# Tuning a minibinder against the ribonuclease VapC

The target, a bacterial VapC ribonuclease: MFIETSVVIAVLAGEEDAADWSRRIGQASIRITSPLVVLEAAMRLSSKLVVEPLFAEKAIEEFLREAEIEVVPIEIGDAKLAIQAFSNYGKGRGHPAQLNLADCLSYASAKSRGMPLLYKGKDFSHTDLA

The starting minibinder, 91 residues long: NRRRERIEAFREEAEEILRVLRRRIAESDDAEELLRAIVRGLFKFLEAFLDAEDEDEDDDDDEEARRELRALFREFMGGFLELLKLIREKQ

Folding the sequences together gives this model.
Amino acid sequence: MFIETSVVIAVLAGEEDAADWSRRIGQASIRITSPLVVLEAAMRLSSKLVVEPLFAEKAIEEFLREAEIEVVPIEIGDAKLAIQAFSNYGKGRGHPAQLNLADCLSYASAKSRGMPLLYKGKDFSHTDLA
Amino acid sequence: NRRRERIEAFREEAEEILRVLRRRIAESDDAEELLRAIVRGLFKFLEAFLDAEDEDEDDDDDEEARRELRALFREFMGGFLELLKLIREKQ
């Protein structure tokens, strides 16, 4: 299971469905994310909580430790898959998915490992990883 | 009322978790240790909420009890977010 930014934020920012996302994380036997998710989550969390990004990073690191989520590297092969994701689903490409930069790389990381993607919202629901 | 008993158990556990965390924040300046404690407390709180929300134990759909449980969740989740903000001042 690749844990996408929107799920990390749902839990740490205390969204109404935080417990449901925590349950779904706990049901996965293998839990991974990427350094780009850590960065995107830190940027969004620092804005939501009005804290320094480095403080938000520490909170995210503790969350990943408690949830037993491994941070895996972004690899060279992921670039090709991310470009394909952008071509097929990218923001401004005429597709309902509207994937941004981070979405394309999260898609690539899940796809290259044959893993499902855990996400909140509609962006990935129009992809073949839905 | 078994659902009501679970809601009360959740309230008591959430109150205790937050009380202990507030005391630790008052007694310590170690922001990294406090942050670890808050995150661990958050996961315990989320687990307690899931136990109280368990639908297998009661087929009776008590909508008022569900609204009460969600109101408690929002109240206590707000408490955790406030604790995160409090410890940023210790950096």
């Amino acid at each position: 299971m690749f844990i996408e930014t929107s799920v990390v934020i749902a839990v740490l920012a205390g969204e109404e469905d935080a417990a449901d996302w925590s349950r779904r994380i706990g049901q996965a036997s293998i839990r991974i994310t990427s350094p780009l998710v850590v960065l995107e989550a830190a940027m969004r969390l620092s804005s939501k909580l009005v804290v320094e990004p480095l403080f938000a990073e520490k909170a995210i690191e503790e969350f990943l430790r408690e949830a037993e989520i491994e941070v895996v590297p972004i690899e060279i092969g992921d670039a090709k898959l991310a470009i394909q994701a952008f071509s097929n689903y990218g923001k401004g490409r005429g597709h309902p998915a509207q994937l941004n930069l981070a979405d394309c790389l999260s898609y690539a990381s899940a796809k290259s490992r044959g893993m499902p993607l855990l996400y909140k919202g509609k962006d990935f629901s129009h992809t073949d990883l839905a | 009322n078994r659902r009501r008993e679970r809601i009360e158990a959740f309230r008591e556990e959430a109150e205790e978790i937050l009380r202990v965390l507030r005391r630790r924040i008052a007694e310590s300046d170690d922001a990294e240790e406090l942050l670890r404690a808050i995150v661990r407390g958050l996961f315990k709180f989320l687990e307690a909420f899931l136990d109280a929300e368990d639908e297998d134990e009661d087929d009776d759909d008590d909508e008022e009890a569900r609204r009460e449980l969600r109101a408690l969740f929002r109240e206590f989740m707000g408490g955790f977010l406030e604790l995160l903000k409090l410890i940023r001042e210790k950096q």

The site is mostly helical. One side runs from the target's Val11 to Arg23 and includes a loop at Gly14–Glu16. The other runs from Leu49 to Ala67, mixing the hydrophobic Phe55 and Phe63 with the charged Lys58, Glu62 and Glu66. The binder meets this surface with its second and third helices.

Every structure and binding effect here is a computed estimate, still to be confirmed by experiment. Each design is built on the best one so far, called the template, and compared with it.

## Design 1: Leu50→Val

The binder's Leu50, in helix 2, rests against the target's Ala19 and Arg23. Is valine predicted to outperform it?

Result: Yes, the variant comes out ahead and becomes the template. Val50 keeps both partners, while the binder's Leu46 reaches the target's Ser22 and its Arg70 hydrogen-bonds to the target's Glu16 backbone. The shorter side chain may let the helices settle closer.

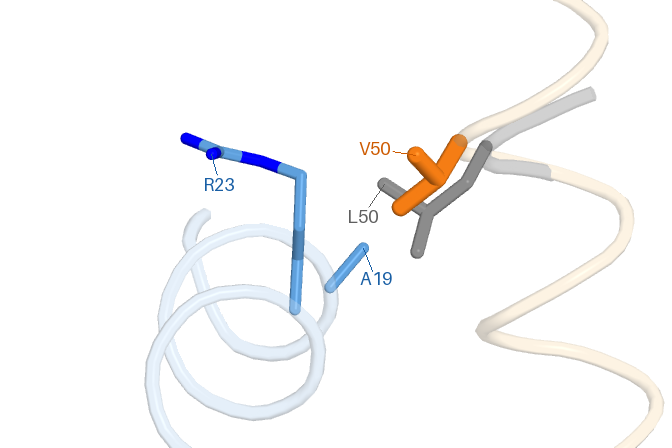
Leu50→Val beside the target's Ala19 and Arg23, with the old side chain gray, the new one orange and target residues blue. Here and below, any dashes link polar atoms that lie close in one sampled model; a bond that most other predictions lack is treated as absent in the text.

## Design 2: Phe43→Met + Phe49→Ile + Ile87→Leu + Arg88→Lys

The binder's Phe43 covers the target's Phe63, Glu66 and Ala67, and its Phe49 touches Ala19. Ile87 and Arg88 lie on the target's Phe55, with Arg88 also contacting Val51 and the Val50 backbone there. Would these changes improve the binder?

Result: Probably not; it looks far worse. Met43 loses Ala67, Ile49 only grazes Ala19, and Lys88 keeps just the backbone hydrogen bond, though Leu87 holds its contact. Thinner packing is a plausible cause, but no single change can be blamed.

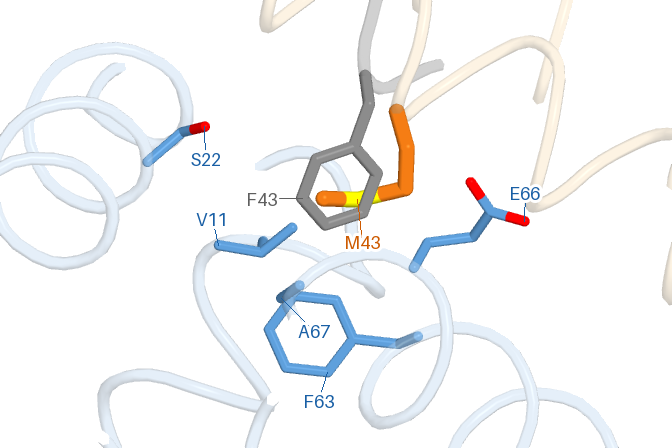
Phe43→Met with the target's Phe63, Glu66 and Ala67.

## Design 3: Lys44→Arg

The binder's Lys44 sits in helix 2 without a lasting target contact. Does arginine make a better binder in the model?

Result: No, they are on par, and the template stays. Arg44 finds no steady partner either, so exchanging one positive side chain for another probably matters little here.

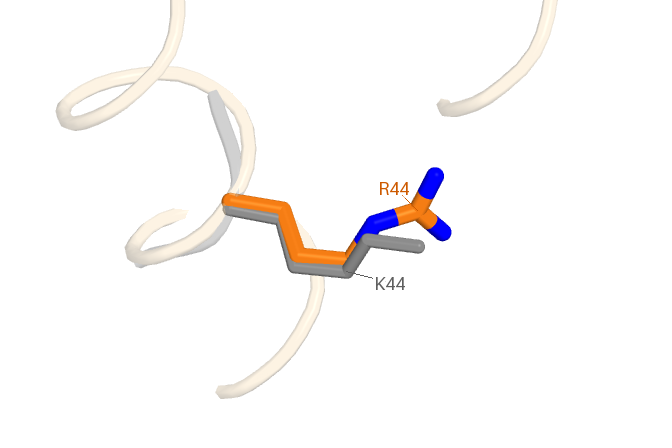
Lys44→Arg, with no target residue close enough to draw.

## Design 4: Leu81→Met

The binder's Leu81, in helix 3, lies against the target's Ala13 and Gly14. Is the methionine variant predicted to be the better binder?

Result: No, it is predicted to be comparable, so it is not kept. Met81 touches the same residues, suggesting that this patch accepts either hydrophobic side chain.

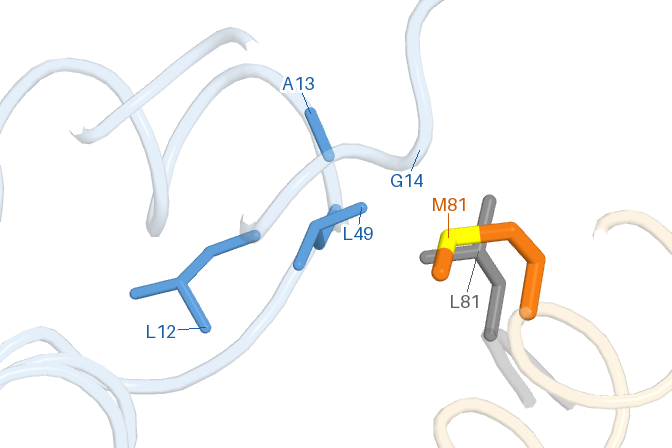
Leu81→Met near the target's Ala13 and Gly14.

## Design 5: Leu46→Ile

The binder's Leu46, in helix 2, nestles against the target's Ala18, Ala19 and Ser22. Is isoleucine likely to strengthen binding?

Result: No, it probably weakens it greatly. Ile46 merely brushes the target's Val11, Ala19 and Ser22, and new salt bridges elsewhere do not compensate. Isoleucine branches closer to the backbone than leucine, which may keep it from filling the space above these small residues.

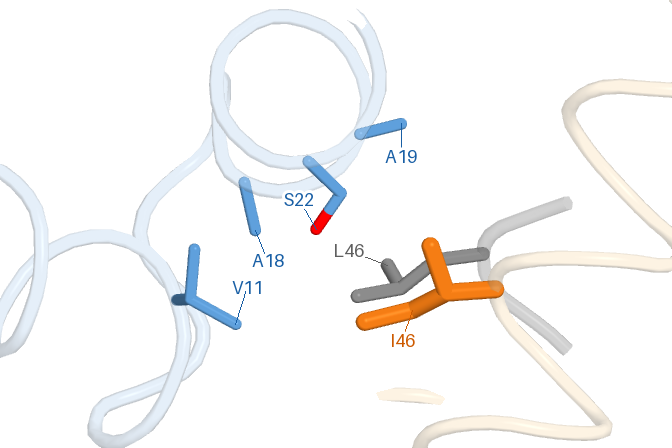
Leu46→Ile among the target's Val11, Ala18, Ala19 and Ser22.

## Design 6: Leu35→Ser + Leu46→His + Leu84→Val + Arg88→Gln

The binder's Leu35 contacts the target's Lys58, Ala59 and Glu62, and its Leu46 covers the Ala18 patch. Leu84 skims the target's Leu12 and Phe55, while Arg88 holds the loop around Val51. Is predicted binding enhanced?

Result: No, it is sharply diminished, and the binder cannot be placed reliably. Making two packed leucines polar could remove much of the hydrophobic contact, although the individual effects cannot be separated.

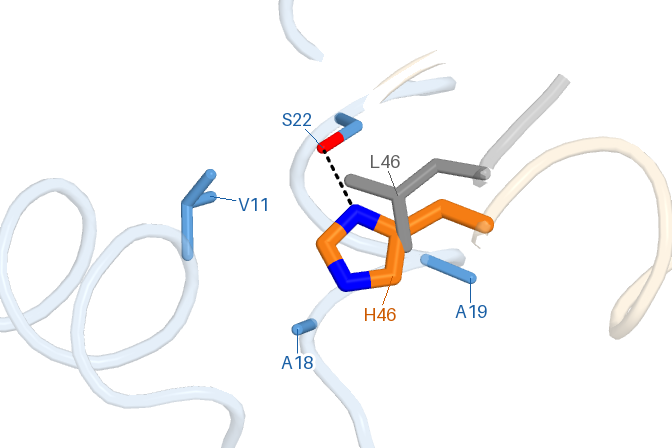
Leu46→His with the target's Ala18, Ala19 and Ser22.

## Design 7: Leu84→Phe

The binder's Leu84, in helix 3, is only just in touch with the target's Leu12 and Phe55. Is phenylalanine expected to outperform it?

Result: No, the variant is expected to underperform. Phe84 gains a contact with the target's Leu49, but the binder's Arg70 and Arg74 lose some of their hold on the target's Glu16. The ring may nudge helix 3 out of position.

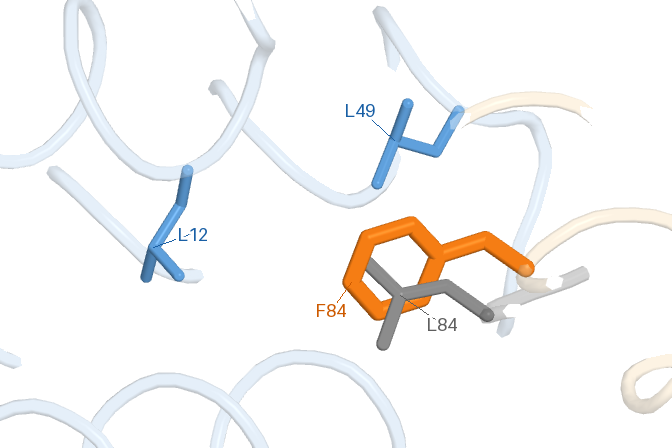
Leu84→Phe near the target's Leu12 and Leu49.

## Design 8: Arg40→Tyr

The binder's Arg40, in helix 2, leans on the target's Glu66. Would tyrosine make the binder better?

Result: Probably not; it looks much worse. Tyr40 still leans on Glu66, so the contacts alone explain little. Losing a positive charge beside the target's acidic Glu62 and Glu66 is a likely factor.

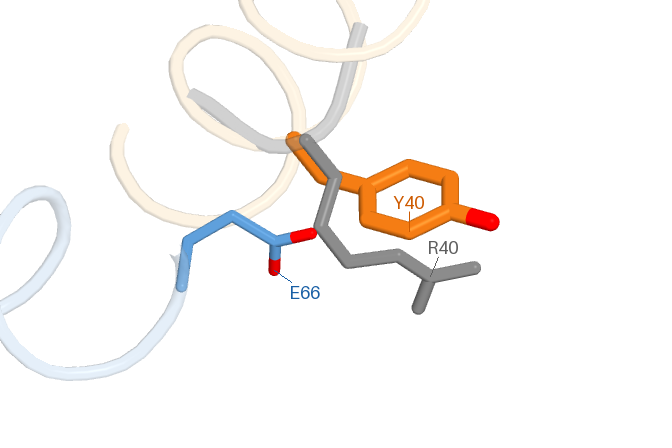
Arg40→Tyr beside the target's Glu66.

## Design 9: Leu35→Val

The binder's Leu35, in helix 2, sits against the target's Lys58, Ala59 and Glu62. Does valine give a better binder in the model?

Result: No, it gives a poorer one. Val35 trades Glu62 for the target's Phe55, and the binder's Arg70 loses its backbone hydrogen bond. Valine, one carbon smaller, may fill this spot less completely.

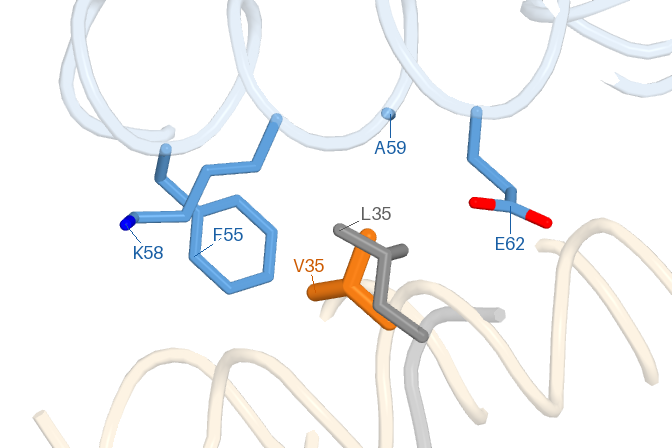
Leu35→Val with the target's Phe55, Lys58, Ala59 and Glu62.

## Design 10: Arg40→Ile + Phe43→Tyr + Leu46→Val + Arg74→Lys

The binder's Arg40 and Phe43 both touch the target's Glu66, Leu46 covers the Ala18 patch, and Arg74 forms a salt bridge with the target's Glu16. Is this variant predicted to bind better?

Result: No, it is predicted to be far worse, with no dependable placement on the target. Positions 40 and 46 have each proved sensitive alone and are reasonable suspects, but this combination cannot settle the matter.

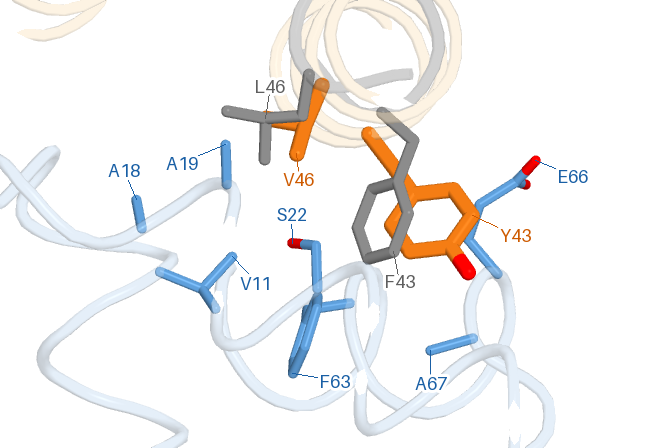
Phe43→Tyr + Leu46→Val with the target's Ala18, Ala19, Ser22, Phe63, Glu66 and Ala67.

## Design 11: Asp54→Asn

The binder's Asp54, in helix 2, forms a salt bridge with the target's Arg23. Is asparagine likely to strengthen binding?

Result: No, it probably weakens it substantially. Asn54 makes no lasting target contact. Since the two side chains are nearly the same shape, the negative charge appears to be what matters.

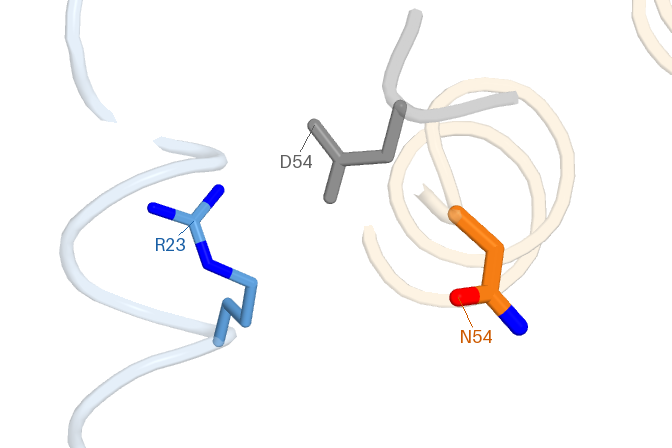
Asp54→Asn near the target's Arg23.

## Design 12: Phe43→Trp + Leu46→Trp + Val50→Gln + Gln91→Val

The binder's Phe43 lies over the target's Phe63, while Leu46 and Val50 share the target's Ala19. Gln91, at the binder's tip, touches the target's Phe55. Do these changes enhance predicted binding?

Result: No, it drops steeply, and the model finds no convincing complex. Tryptophans on neighboring helical turns may be too bulky for this surface, though the other changes could contribute.

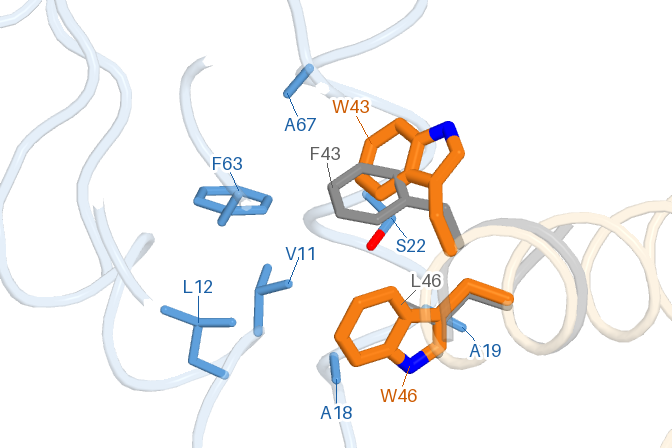
Leu46→Trp + Phe43→Trp with the target's Ala18, Ala19, Ser22, Phe63 and Ala67.

## Design 13: Leu46→Arg + Phe73→Met + Met77→Val + Leu81→Phe

The binder's Leu46 covers the Ala18 patch, while Phe73, Met77 and Leu81 line the target's stretch from Ala13 to Glu16. Is this variant expected to outperform the template?

Result: No, it falls far behind in the prediction, and its position on the target is uncertain. A charge in a snug, largely nonpolar spot could be costly, as could reshaping the face of helix 3.

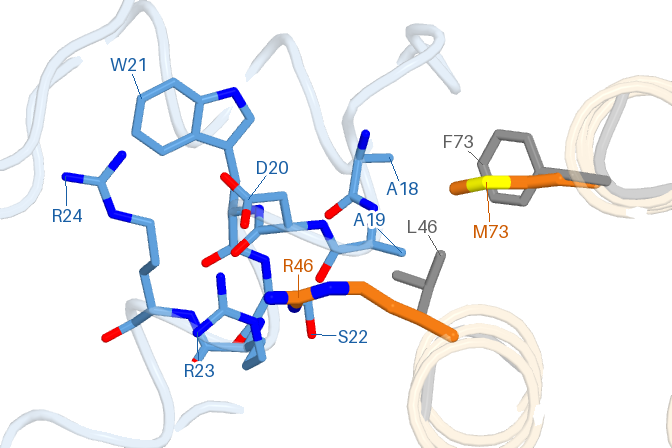
Leu46→Arg + Phe73→Met, laid onto the template's pose, near the target's Ala18, Ala19 and Ser22.

## Design 14: Phe43→Trp + Leu46→Ile + Leu84→Thr + Lys85→Arg

The binder's Phe43 and Leu46 cover the target's Phe63 and Ala18 patches. Leu84 skims the target's Leu12 and Phe55, and Lys85 touches its Leu49. Would this set improve the binder?

Result: Probably not; it looks worse. Trp43 keeps the old contacts and adds a hydrogen bond to the target's Glu66 backbone, but Ile46 retains only Ser22, and neither Thr84 nor Arg85 holds the target. The drop is smaller than with Leu46→Ile alone, so another change, perhaps Trp43, may partly compensate.

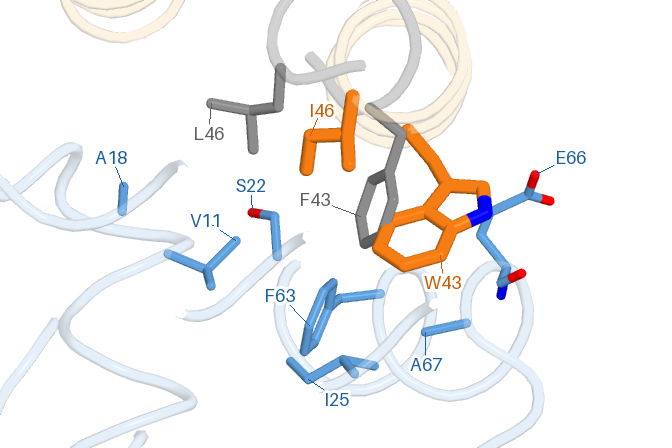
Phe43→Trp + Leu46→Ile with the target's Ala18, Ser22, Phe63, Glu66 and Ala67.

## Design 15: Phe43→Arg

The binder's Phe43 spreads its ring over the target's Phe63, Glu66 and Ala67. Does arginine make a better binder in the model?

Result: No, it makes a far poorer one, with no trustworthy binding pose. Although Glu66 offers an opposite charge, the patch seems to need a broad hydrophobic surface against Phe63 and Ala67.

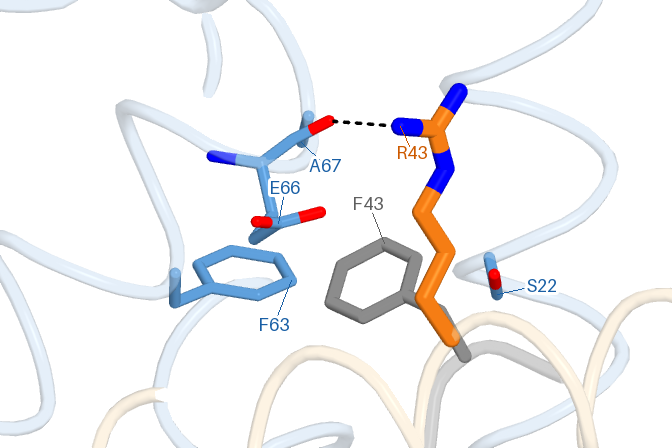
Phe43→Arg with the target's Phe63, Glu66 and Ala67.

## Design 16: Glu32→Asp + Phe43→Tyr + Lys44→Arg + Leu81→Met

In the template, the binder's Glu32 sits near the target's Glu62, another negative charge. Phe43 covers the target's Phe63 patch, Lys44 has no steady partner, and Leu81 touches the target's Ala13 and Gly14. Is this variant predicted to be the better binder?

Result: Yes, it is predicted to be better, and all four changes enter the template. Asp32 forms a salt bridge with the target's Lys58, Tyr43 and Met81 keep the earlier contacts, and Arg44 remains unengaged. The binder's Val39 also reaches the target's Leu12 and Ala59.

Arg44 and Met81 were each neutral alone, which points toward Asp32, Tyr43 or a joint effect. The improved charge pairing is an appealing explanation, but it is not isolated.

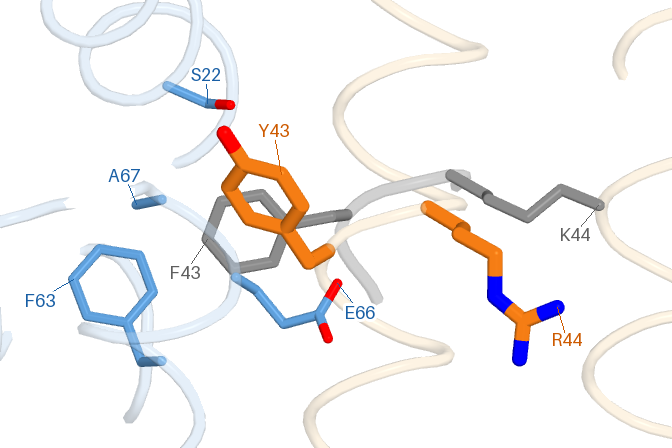
Phe43→Tyr + Lys44→Arg with the target's Ser22, Phe63, Glu66 and Ala67.

## Design 17: Leu35→Ile

In the new template, the binder's Leu35 contacts the target's Phe55, Lys58 and Ala59. Is isoleucine likely to strengthen binding?

Result: No, it is probably neutral, and leucine stays. Ile35 keeps the same partners. Set beside valine's poorer showing on the earlier template, this suggests that size matters more than branching here.

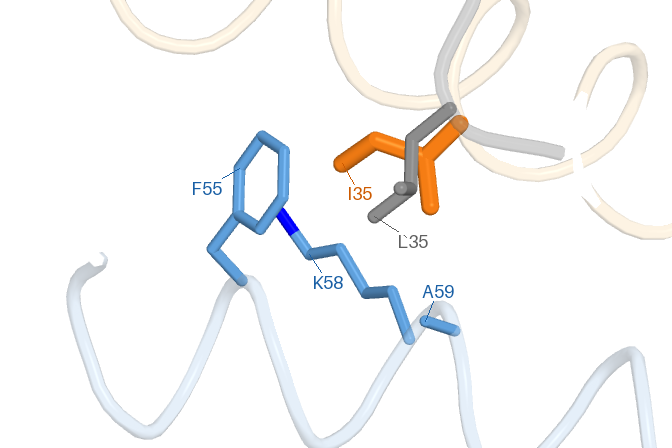
Leu35→Ile with the target's Phe55, Lys58 and Ala59.

## Design 18: Arg40→Pro + Phe73→His + Met77→Ile + Leu84→Arg

The binder's Arg40 now forms a salt bridge with the target's Glu62. Phe73 contacts the target's Glu16 and Ala19, Met77 its Gly14, and Leu84 grazes its Leu12 and Leu49. Is predicted binding enhanced?

Result: No, it is greatly diminished, and no reliable complex emerges. Proline removes the charge and may distort helix 2, while Arg84 brings a charge toward target leucines. Any of the changes could contribute.

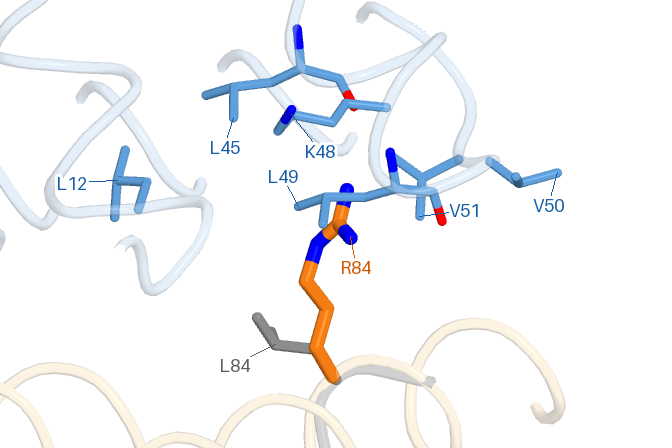
Leu84→Arg, laid onto the template's pose, near the target's Leu12, Lys48 and Leu49.

## What the predictions favor

The best design is design 16, which carries Glu32→Asp + Phe43→Tyr + Lys44→Arg + Leu50→Val + Leu81→Met relative to the start. Its interface is modelled with confidence.

Its sequence: NRRRERIEAFREEAEEILRVLRRRIAESDDADELLRAIVRGLYRFLEAFVDAEDEDEDDDDDEEARRELRALFREFMGGFMELLKLIREKQ

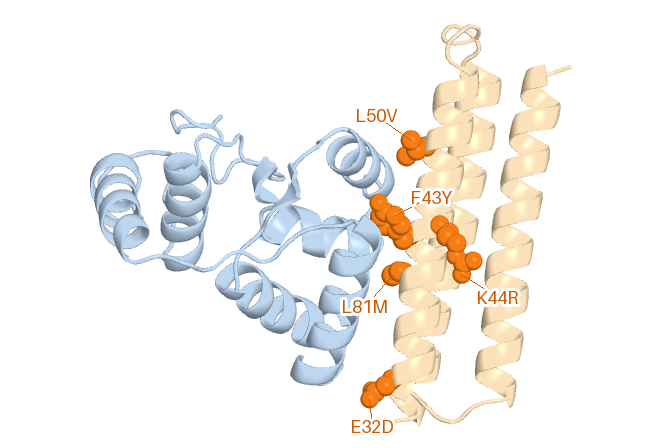
The final complex, with the target pale blue, the binder pale orange and side chains that differ from the start as orange spheres.

The predictions favor a close-fitting hydrophobic ridge along the binder's helix 2. That means leucine or isoleucine at 35 against the target's Phe55 and Ala59, phenylalanine or tyrosine at 43 over Phe63, and compact valine at 50 by Ala19. Position 46 needs leucine: every design that replaced it fares worse, though only isoleucine was tested alone.

Around that ridge, the models favor complementary charges. The binder's Asp54 pairs with the target's Arg23 and its Arg40 with Glu62, while Asp32 pairs with Lys58 on less direct evidence of benefit.

On helix 3, the binder's Phe73, Arg74 and Met77 follow the target's Gly14–Glu16 loop and Arg88 holds the loop at Val51, although none was changed alone. Position 81 accepts leucine or methionine.

The predictions argue against neutralizing binder positions 40 or 54, putting arginine at 43, shrinking 35, or enlarging 84 to phenylalanine.